The binding site on the DUF4939 domain-containing protein from Heterobasidion irregulare posed a mixed chemical problem. Its helices and loops presented leucine, valine and proline side chains among serines and charged groups, so a binder had to cover nonpolar surface without leaving buried polar atoms unpaired.

Target sequence: MSGQASTFTDTPPTTVQSGRGKVKLPDNYTGDHIESQKFMLQCLLLFTAESDRYKTDQDKISLVLSCMRYGTAGAWVENFLLKSVGVDPPTDLGTWMNFLAKFRLQFRETGKTNKA

Starting 64-residue minibinder: MKKFLKLLDEIIERFAGLSPRANKAAAKILSYPKYGTKGLKMFKENEKYFEERLKEVKERRANQ

The predicted pose of the binder on its target:
Amino acid sequence: MSGQASTFTDTPPTTVQSGRGKVKLPDNYTGDHIESQKFMLQCLLLFTAESDRYKTDQDKISLVLSCMRYGTAGAWVENFLLKSVGVDPPTDLGTWMNFLAKFRLQFRETGKTNKA
Amino acid sequence: MKKFLKLLDEIIERFAGLSPRANKAAAKILSYPKYGTKGLKMFKENEKYFEERLKEVKERRANQ
Repeated sequence: MSGQASTFTDTPPTTVQSGRGKVKLPDNYTGDHIESQKFMLQCLLLFTAESDRYKTDQDKISLVLSCMRYGTAGAWVENFLLKSVGVDPPTDLGTWMNFLAKFRLQFRETGKTNKA
Repeated sequence: MKKFLKLLDEIIERFAGLSPRANKAAAKILSYPKYGTKGLKMFKENEKYFEERLKEVKERRANQ
């Protein structure tokens, strides 16, 4: 059952289990706009603390998507993945910066856009 | 092929909470950087394996 989640972009690494046992993974994000900044901060702190594990944009995006399993977040991830695979040929998940922009547009906190 | 199936097993576990269609999409997208279009062919050849393993993982989690 050993897997190599980080093998998406590189030569096979040494066998590594899931991220268990090093730094706490982010809490599952269900899509609550109030919690979106906290969730993303948890992800960013993990990437910094475990930079060897999260070297590529694909690794980072995959981590975030895997924590968005339920609720509105889960539905968004399903649409994101289905749109991405619908391109022929399929592309990778894109850049981290583009992903983060899409995430913030979808889940931004109430009131941030209403100056008028 | 053994490395490819190990990758599929990891993706199945990681995304088991999503619909089977979304989990398959993740497998195609996440395998593409290393395997390219060859990975898409290998996925098609192993789609039944993927579906059966995903069913097993979902059942295991439902029993916990």

All structures and binding changes described here were computed, not measured. Each design was made from, and compared with, the best one so far, called the template.

## Design 1: A25->L

Binder A25, in helix 2, lay against target L81, L82 and V85. The A25->L variant was predicted to underperform the template. No reliable binding arrangement emerged, suggesting that branched leucine fitted this patch poorly despite its matching hydrophobicity.

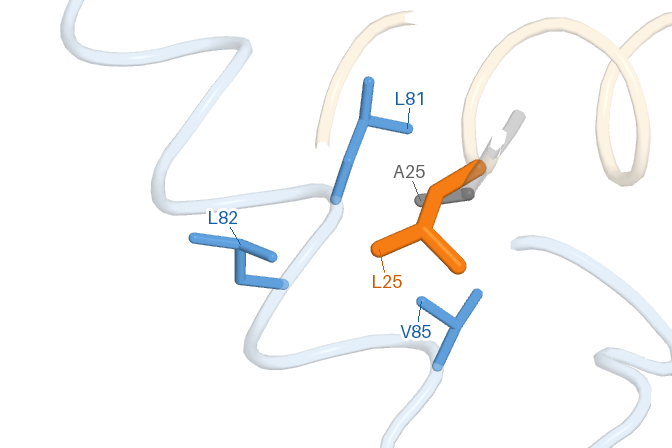
A25->L beside target L81, L82 and V85, with the old side chain gray, the new one orange and target residues blue. Each close-up shows one of several predicted models, with close polar atoms joined by dashes; only those that persist from model to model count as bonds in the text.

## Design 2: L30->H

Binder L30, in helix 2, only grazed target F8, S62 and L93. Computationally, the binder carrying L30->H bound comparably to the template. Histidine formed a hydrogen bond to target S62, perhaps just repaying the cost of shedding water. Leucine was retained.

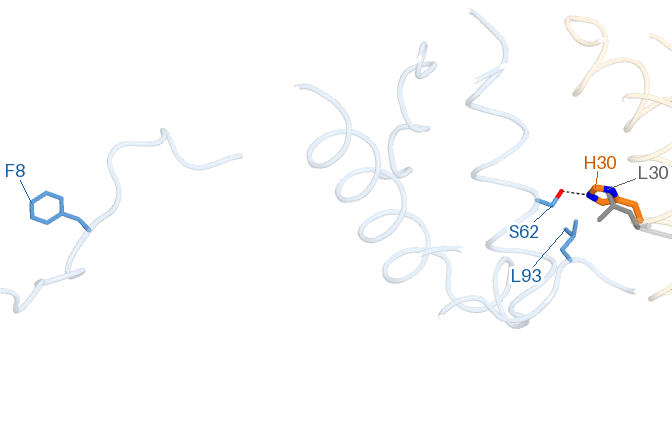
L30->H with target F8, S62 and L93.

## Design 3: F15->R

Binder F15, in helix 1, rested on target L65 and S66. For F15->R, the predicted result was a loss of binding relative to the template. The variant could not be placed with confidence, possibly because a charged group had replaced a ring suited to nonpolar packing.

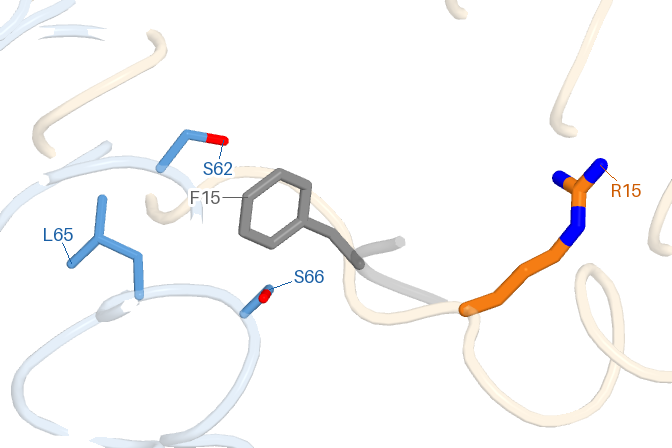
F15->R overlaid on the template's pose, with target S62, L65 and S66.

## Design 4: E10->D

Binder E10, in helix 1, had no consistent target contact. E10->D gave a binder likely on par with the template and was not kept. Aspartate also found no steady partner, although the binder shifted and its L18 left target E78. Conserving the charge outside the interface probably explained the tolerance.

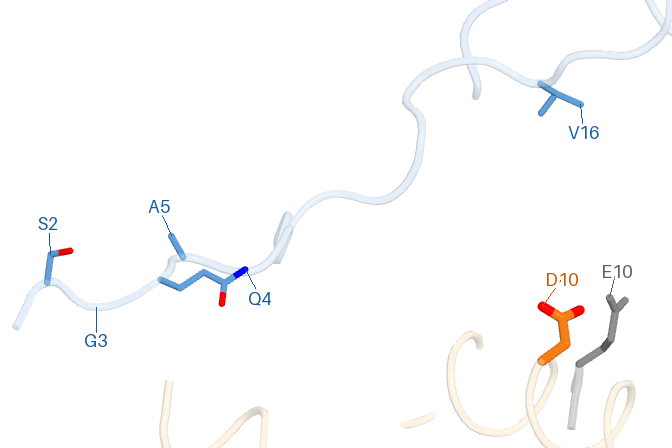
E10->D with target S2, G3, Q4, A5 and V16.

## Design 5: G17->D

Binder G17, in the loop after helix 1, made marginal contact with target R69. G17->D was predicted to favor complex formation, and this design became the template. Aspartate lay against target R69 and Y70, forming a salt bridge with the former and a hydrogen bond with the latter. The gain plausibly came from supplying a carboxylate where glycine had no side chain.

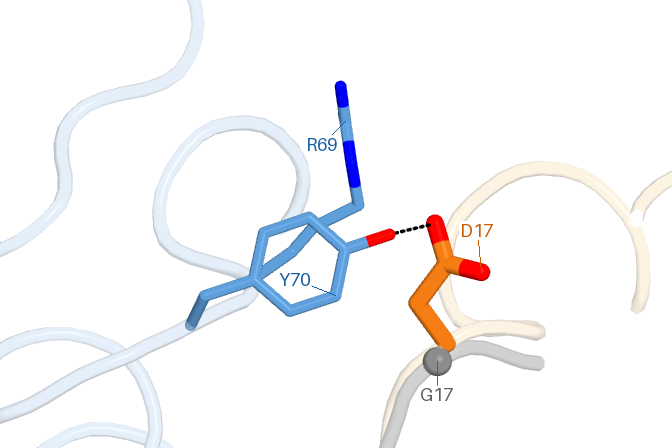
G17->D with target R69 and Y70.

## Design 6: L40->F

Binder L40, in helix 3, contacted target P90. In modelled binding, the L40->F variant fell far below the template. No dependable complex was obtained; the larger, rigid ring may have fitted badly against this target loop.

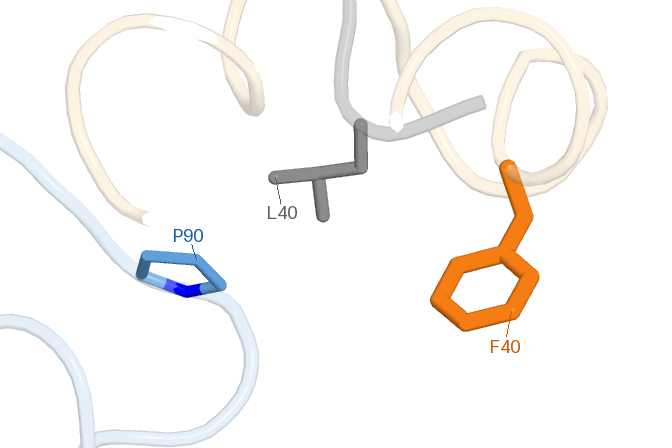
L40->F overlaid on the template's pose, with target P90.

## Design 7: D17->E/L18->V/A26->L/I29->P

In the binder's loop, D17 engaged target R69 and Y70, and L18 touched target E78. In helix 2, A26 met target L81, while I29 covered target L81, S84, V85, D92 and L93. Computationally, the binder carrying these substitutions bound far less favorably than the template. Its placement was unresolved. Proline may have disrupted helix 2, but no substitution was tested separately.

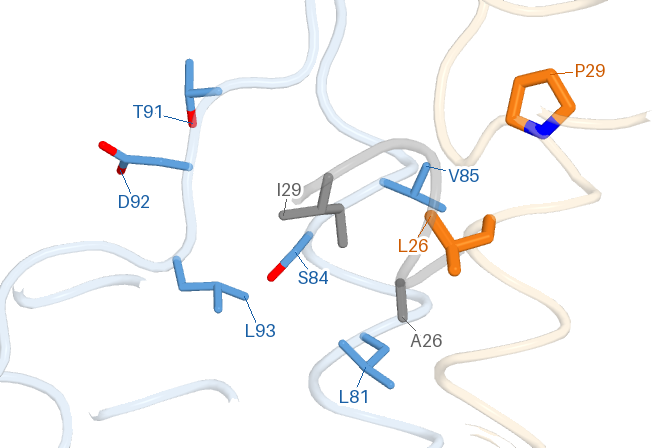
I29->P/A26->L overlaid on the template's pose, with target L81, S84, V85, D92 and L93.

## Design 8: A25->L

A25->L recurred on the template carrying D17, where binder A25 touched target L81 and V85. The predicted result was a large loss of binding. Again no trustworthy arrangement emerged, suggesting that the added salt bridge could not offset a poorly fitting leucine.

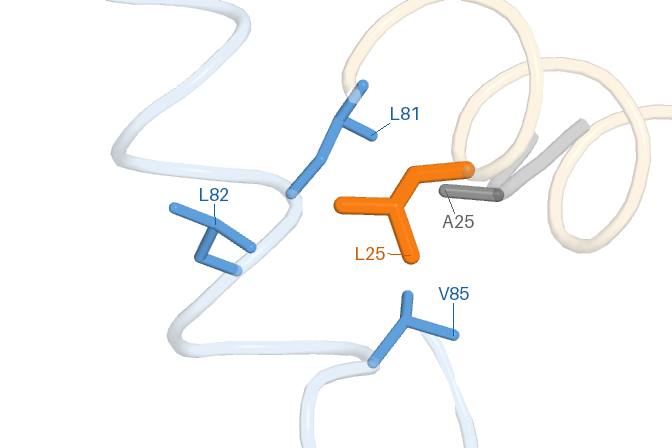
A25->L with target L81, L82 and V85.

## Design 9: K3->M/R21->K/A25->H/P33->Q

Binder K3, in helix 1, had no steady target partner. In helix 2, R21 touched target L82, A25 met target L81 and V85, and P33 brushed target D92. Together, the substitutions gave a binder predicted to be better than the template, and all were carried forward.

Binder H25 lay against target S84 and V85, hydrogen bonding to the serine's side chain and backbone. Binder K21 reached target L82 and V85, Q33 met target Q58, and M3 remained unengaged. As the binder shifted, its A22 gained target L82, its L40 gained target P89, its K28 moved from target V85 to P90, and its I29 lost target L81 and S84. Histidine's polar ring may have suited the site better than leucine, and removing proline may have steadied the helix, but neither effect was isolated.

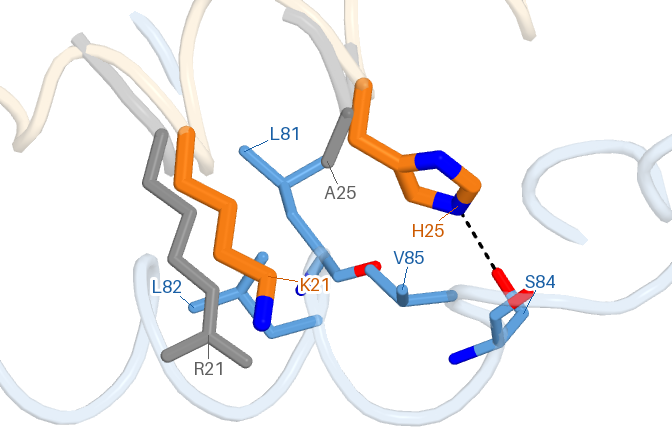
A25->H/R21->K with target L81, L82, S84 and V85.

## Design 10: L18->Y/S19->D/A22->V/L30->S

In the binder's loop, L18 contacted target V77 and E78, and S19 hydrogen bonded to that glutamate through both backbone and side chain. In helix 2, A22 touched target L82 and L30 touched target S62. The combination was predicted to strongly disfavor complex formation. No clear binding mode was found. Placing aspartate beside target E78 may have caused repulsion, although the other substitutions could also have contributed.

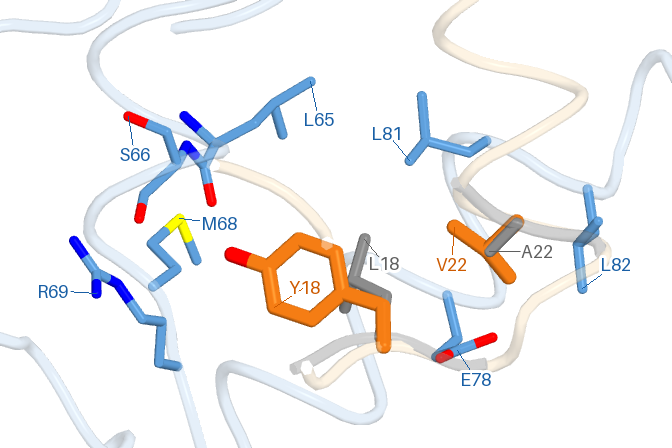
L18->Y/A22->V overlaid on the template's pose, with target residues including R69, E78, L81 and L82.

## Design 11: N23->A

Binder N23, in helix 2, made no persistent target contact. The N23->A variant outperformed the template in predicted binding and replaced it. Alanine likewise had no partner. Binder H25 lost its hydrogen bond to the backbone of target S84, and binder R14 approached the like-charged target R53. These contacts did not explain the gain, which may have reflected alanine's greater helix propensity.

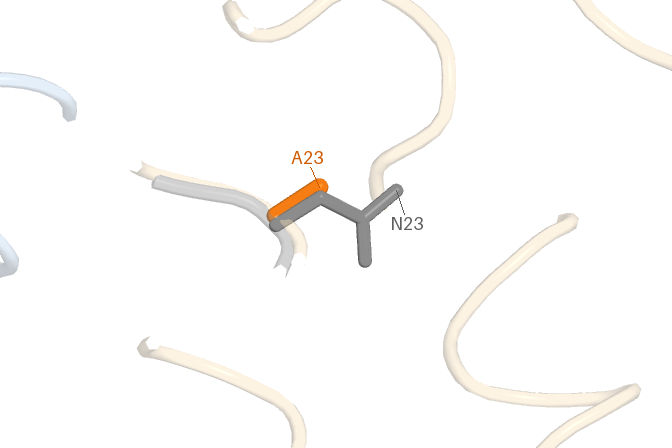
N23->A, with no target residue near enough to be drawn.

## Design 12: K21->F

Binder K21 lay across target L82 and V85. Computationally, the binder carrying K21->F bound much less favorably than the template. Phenylalanine kept those contacts, but binder H25 no longer packed against target S84. A rigid ring may have disturbed its neighbor where a flexible chain could adapt, though this small change hardly explained so large a loss.

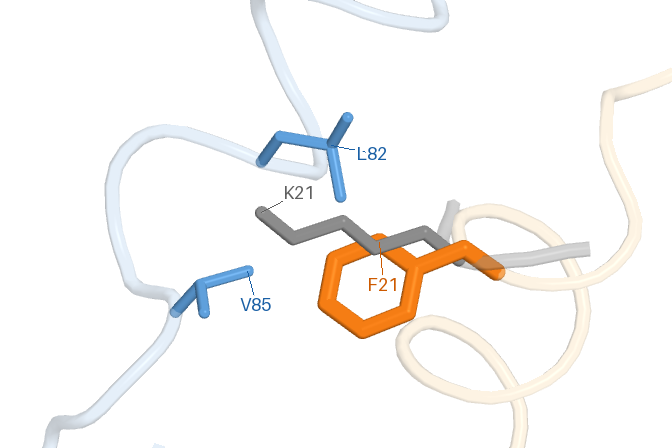
K21->F with target L82 and V85.

## Design 13: R14->H

Binder R14, in helix 1, rested on target S66, near the positive charge of target R53. For R14->H, the computed result was a large loss of binding. Histidine still touched target S66, and binder H25 regained its bond to the backbone of target S84. The contacts thus offered no clear explanation; arginine's length or charge may have mattered.

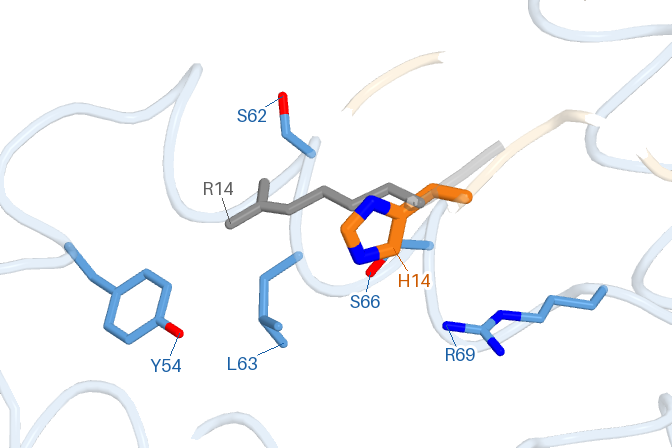
R14->H with target Y54, S62, L63, S66 and R69.

## Design 14: K2->S/T37->E

Neither binder K2, near the N terminus, nor T37, in helix 3, touched the target consistently. K2->S/T37->E was expected to bind better than the template, and both substitutions were kept. Neither new residue made steady contact, but binder R14 no longer sat near target R53. Relief of that repulsion, or the binder's reduced positive charge, may have helped.

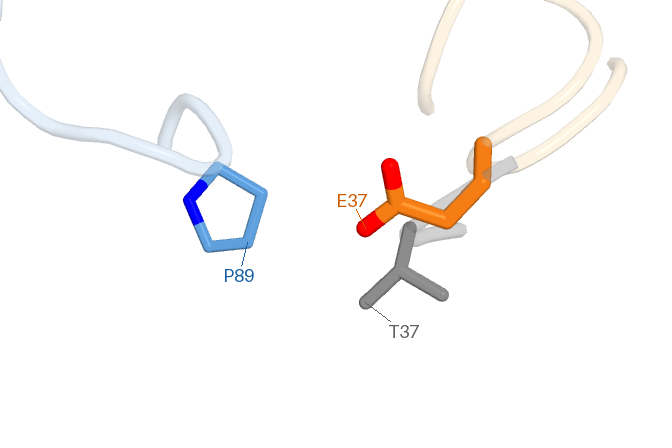
T37->E with target P89.

## Design 15: A22->F/L30->M

Binder A22 sat against target E78 and L82, and binder L30 against target S62. In the predictions, A22->F/L30->M strongly disfavored complex formation. The bound arrangement was uncertain. Phenylalanine may have overfilled the space occupied by alanine, although a contribution from methionine could not be excluded.

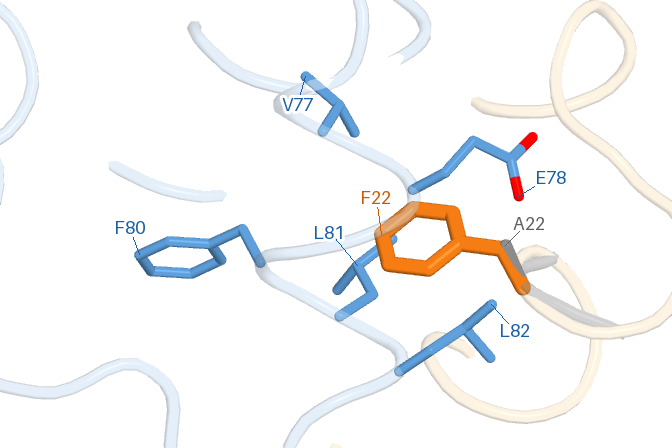
A22->F overlaid on the template's pose, with target V77, E78, F80, L81 and L82.

## Design 16: H25->S

Binder H25 hydrogen bonded to target S84 and lay against target S84 and V85. The H25->S variant was predicted to underperform the template by a wide margin. Serine instead contacted target L81 and hydrogen bonded to its backbone, while binder F15 gained target L81 and binder L18 lost target V77. Taken with the alanine and leucine variants, this suggested that the position rewarded reach and hydrogen bonding together.

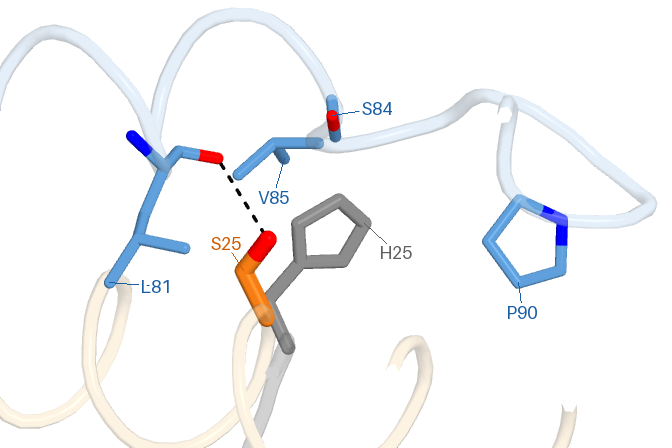
H25->S with target L81, S84, V85 and P90.

## Final design and site preferences

Design 14 was the best overall, carrying K2->S/K3->M/G17->D/R21->K/N23->A/A25->H/P33->Q/T37->E. It was predicted to bind far better than the starting design, through a confidently modelled interface.

Final sequence: MSMFLKLLDEIIERFADLSPKAAKHAAKILSYQKYGEKGLKMFKENEKYFEERLKEVKERRANQ

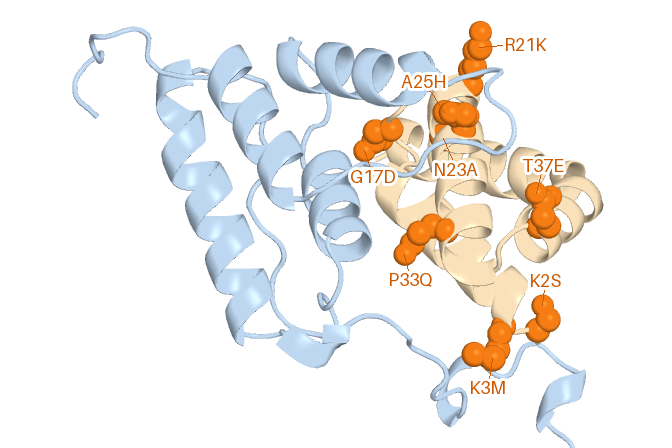
The final complex, with the target pale blue, the binder pale orange and side chains that differ from the start as orange spheres.

The predictions favored a binder that combined nonpolar packing with well-placed polar groups: aspartate at position 17 for target R69 and Y70, serine at 19 for target E78, and histidine at 25 for target S84. Arginine was preferred to histidine at 14, beside target S66. Hydrophobic coverage came from binder F15 on target L65, L18 on target V77, I29 on target L93, and Y32 and L40 on target P89 and P90, with small alanines at 22 and 26 facing the target helix. Away from the interface, alanine at 23 was favored, as was a less positive pairing at 2 and 37.

The predictions disfavored arginine at binder position 15, phenylalanine at 21 or 40, and leucine or serine at 25. Less certainly, because they appeared only in combinations, they also argued against an acid at 19, added bulk at 22 or 26, and proline at 29.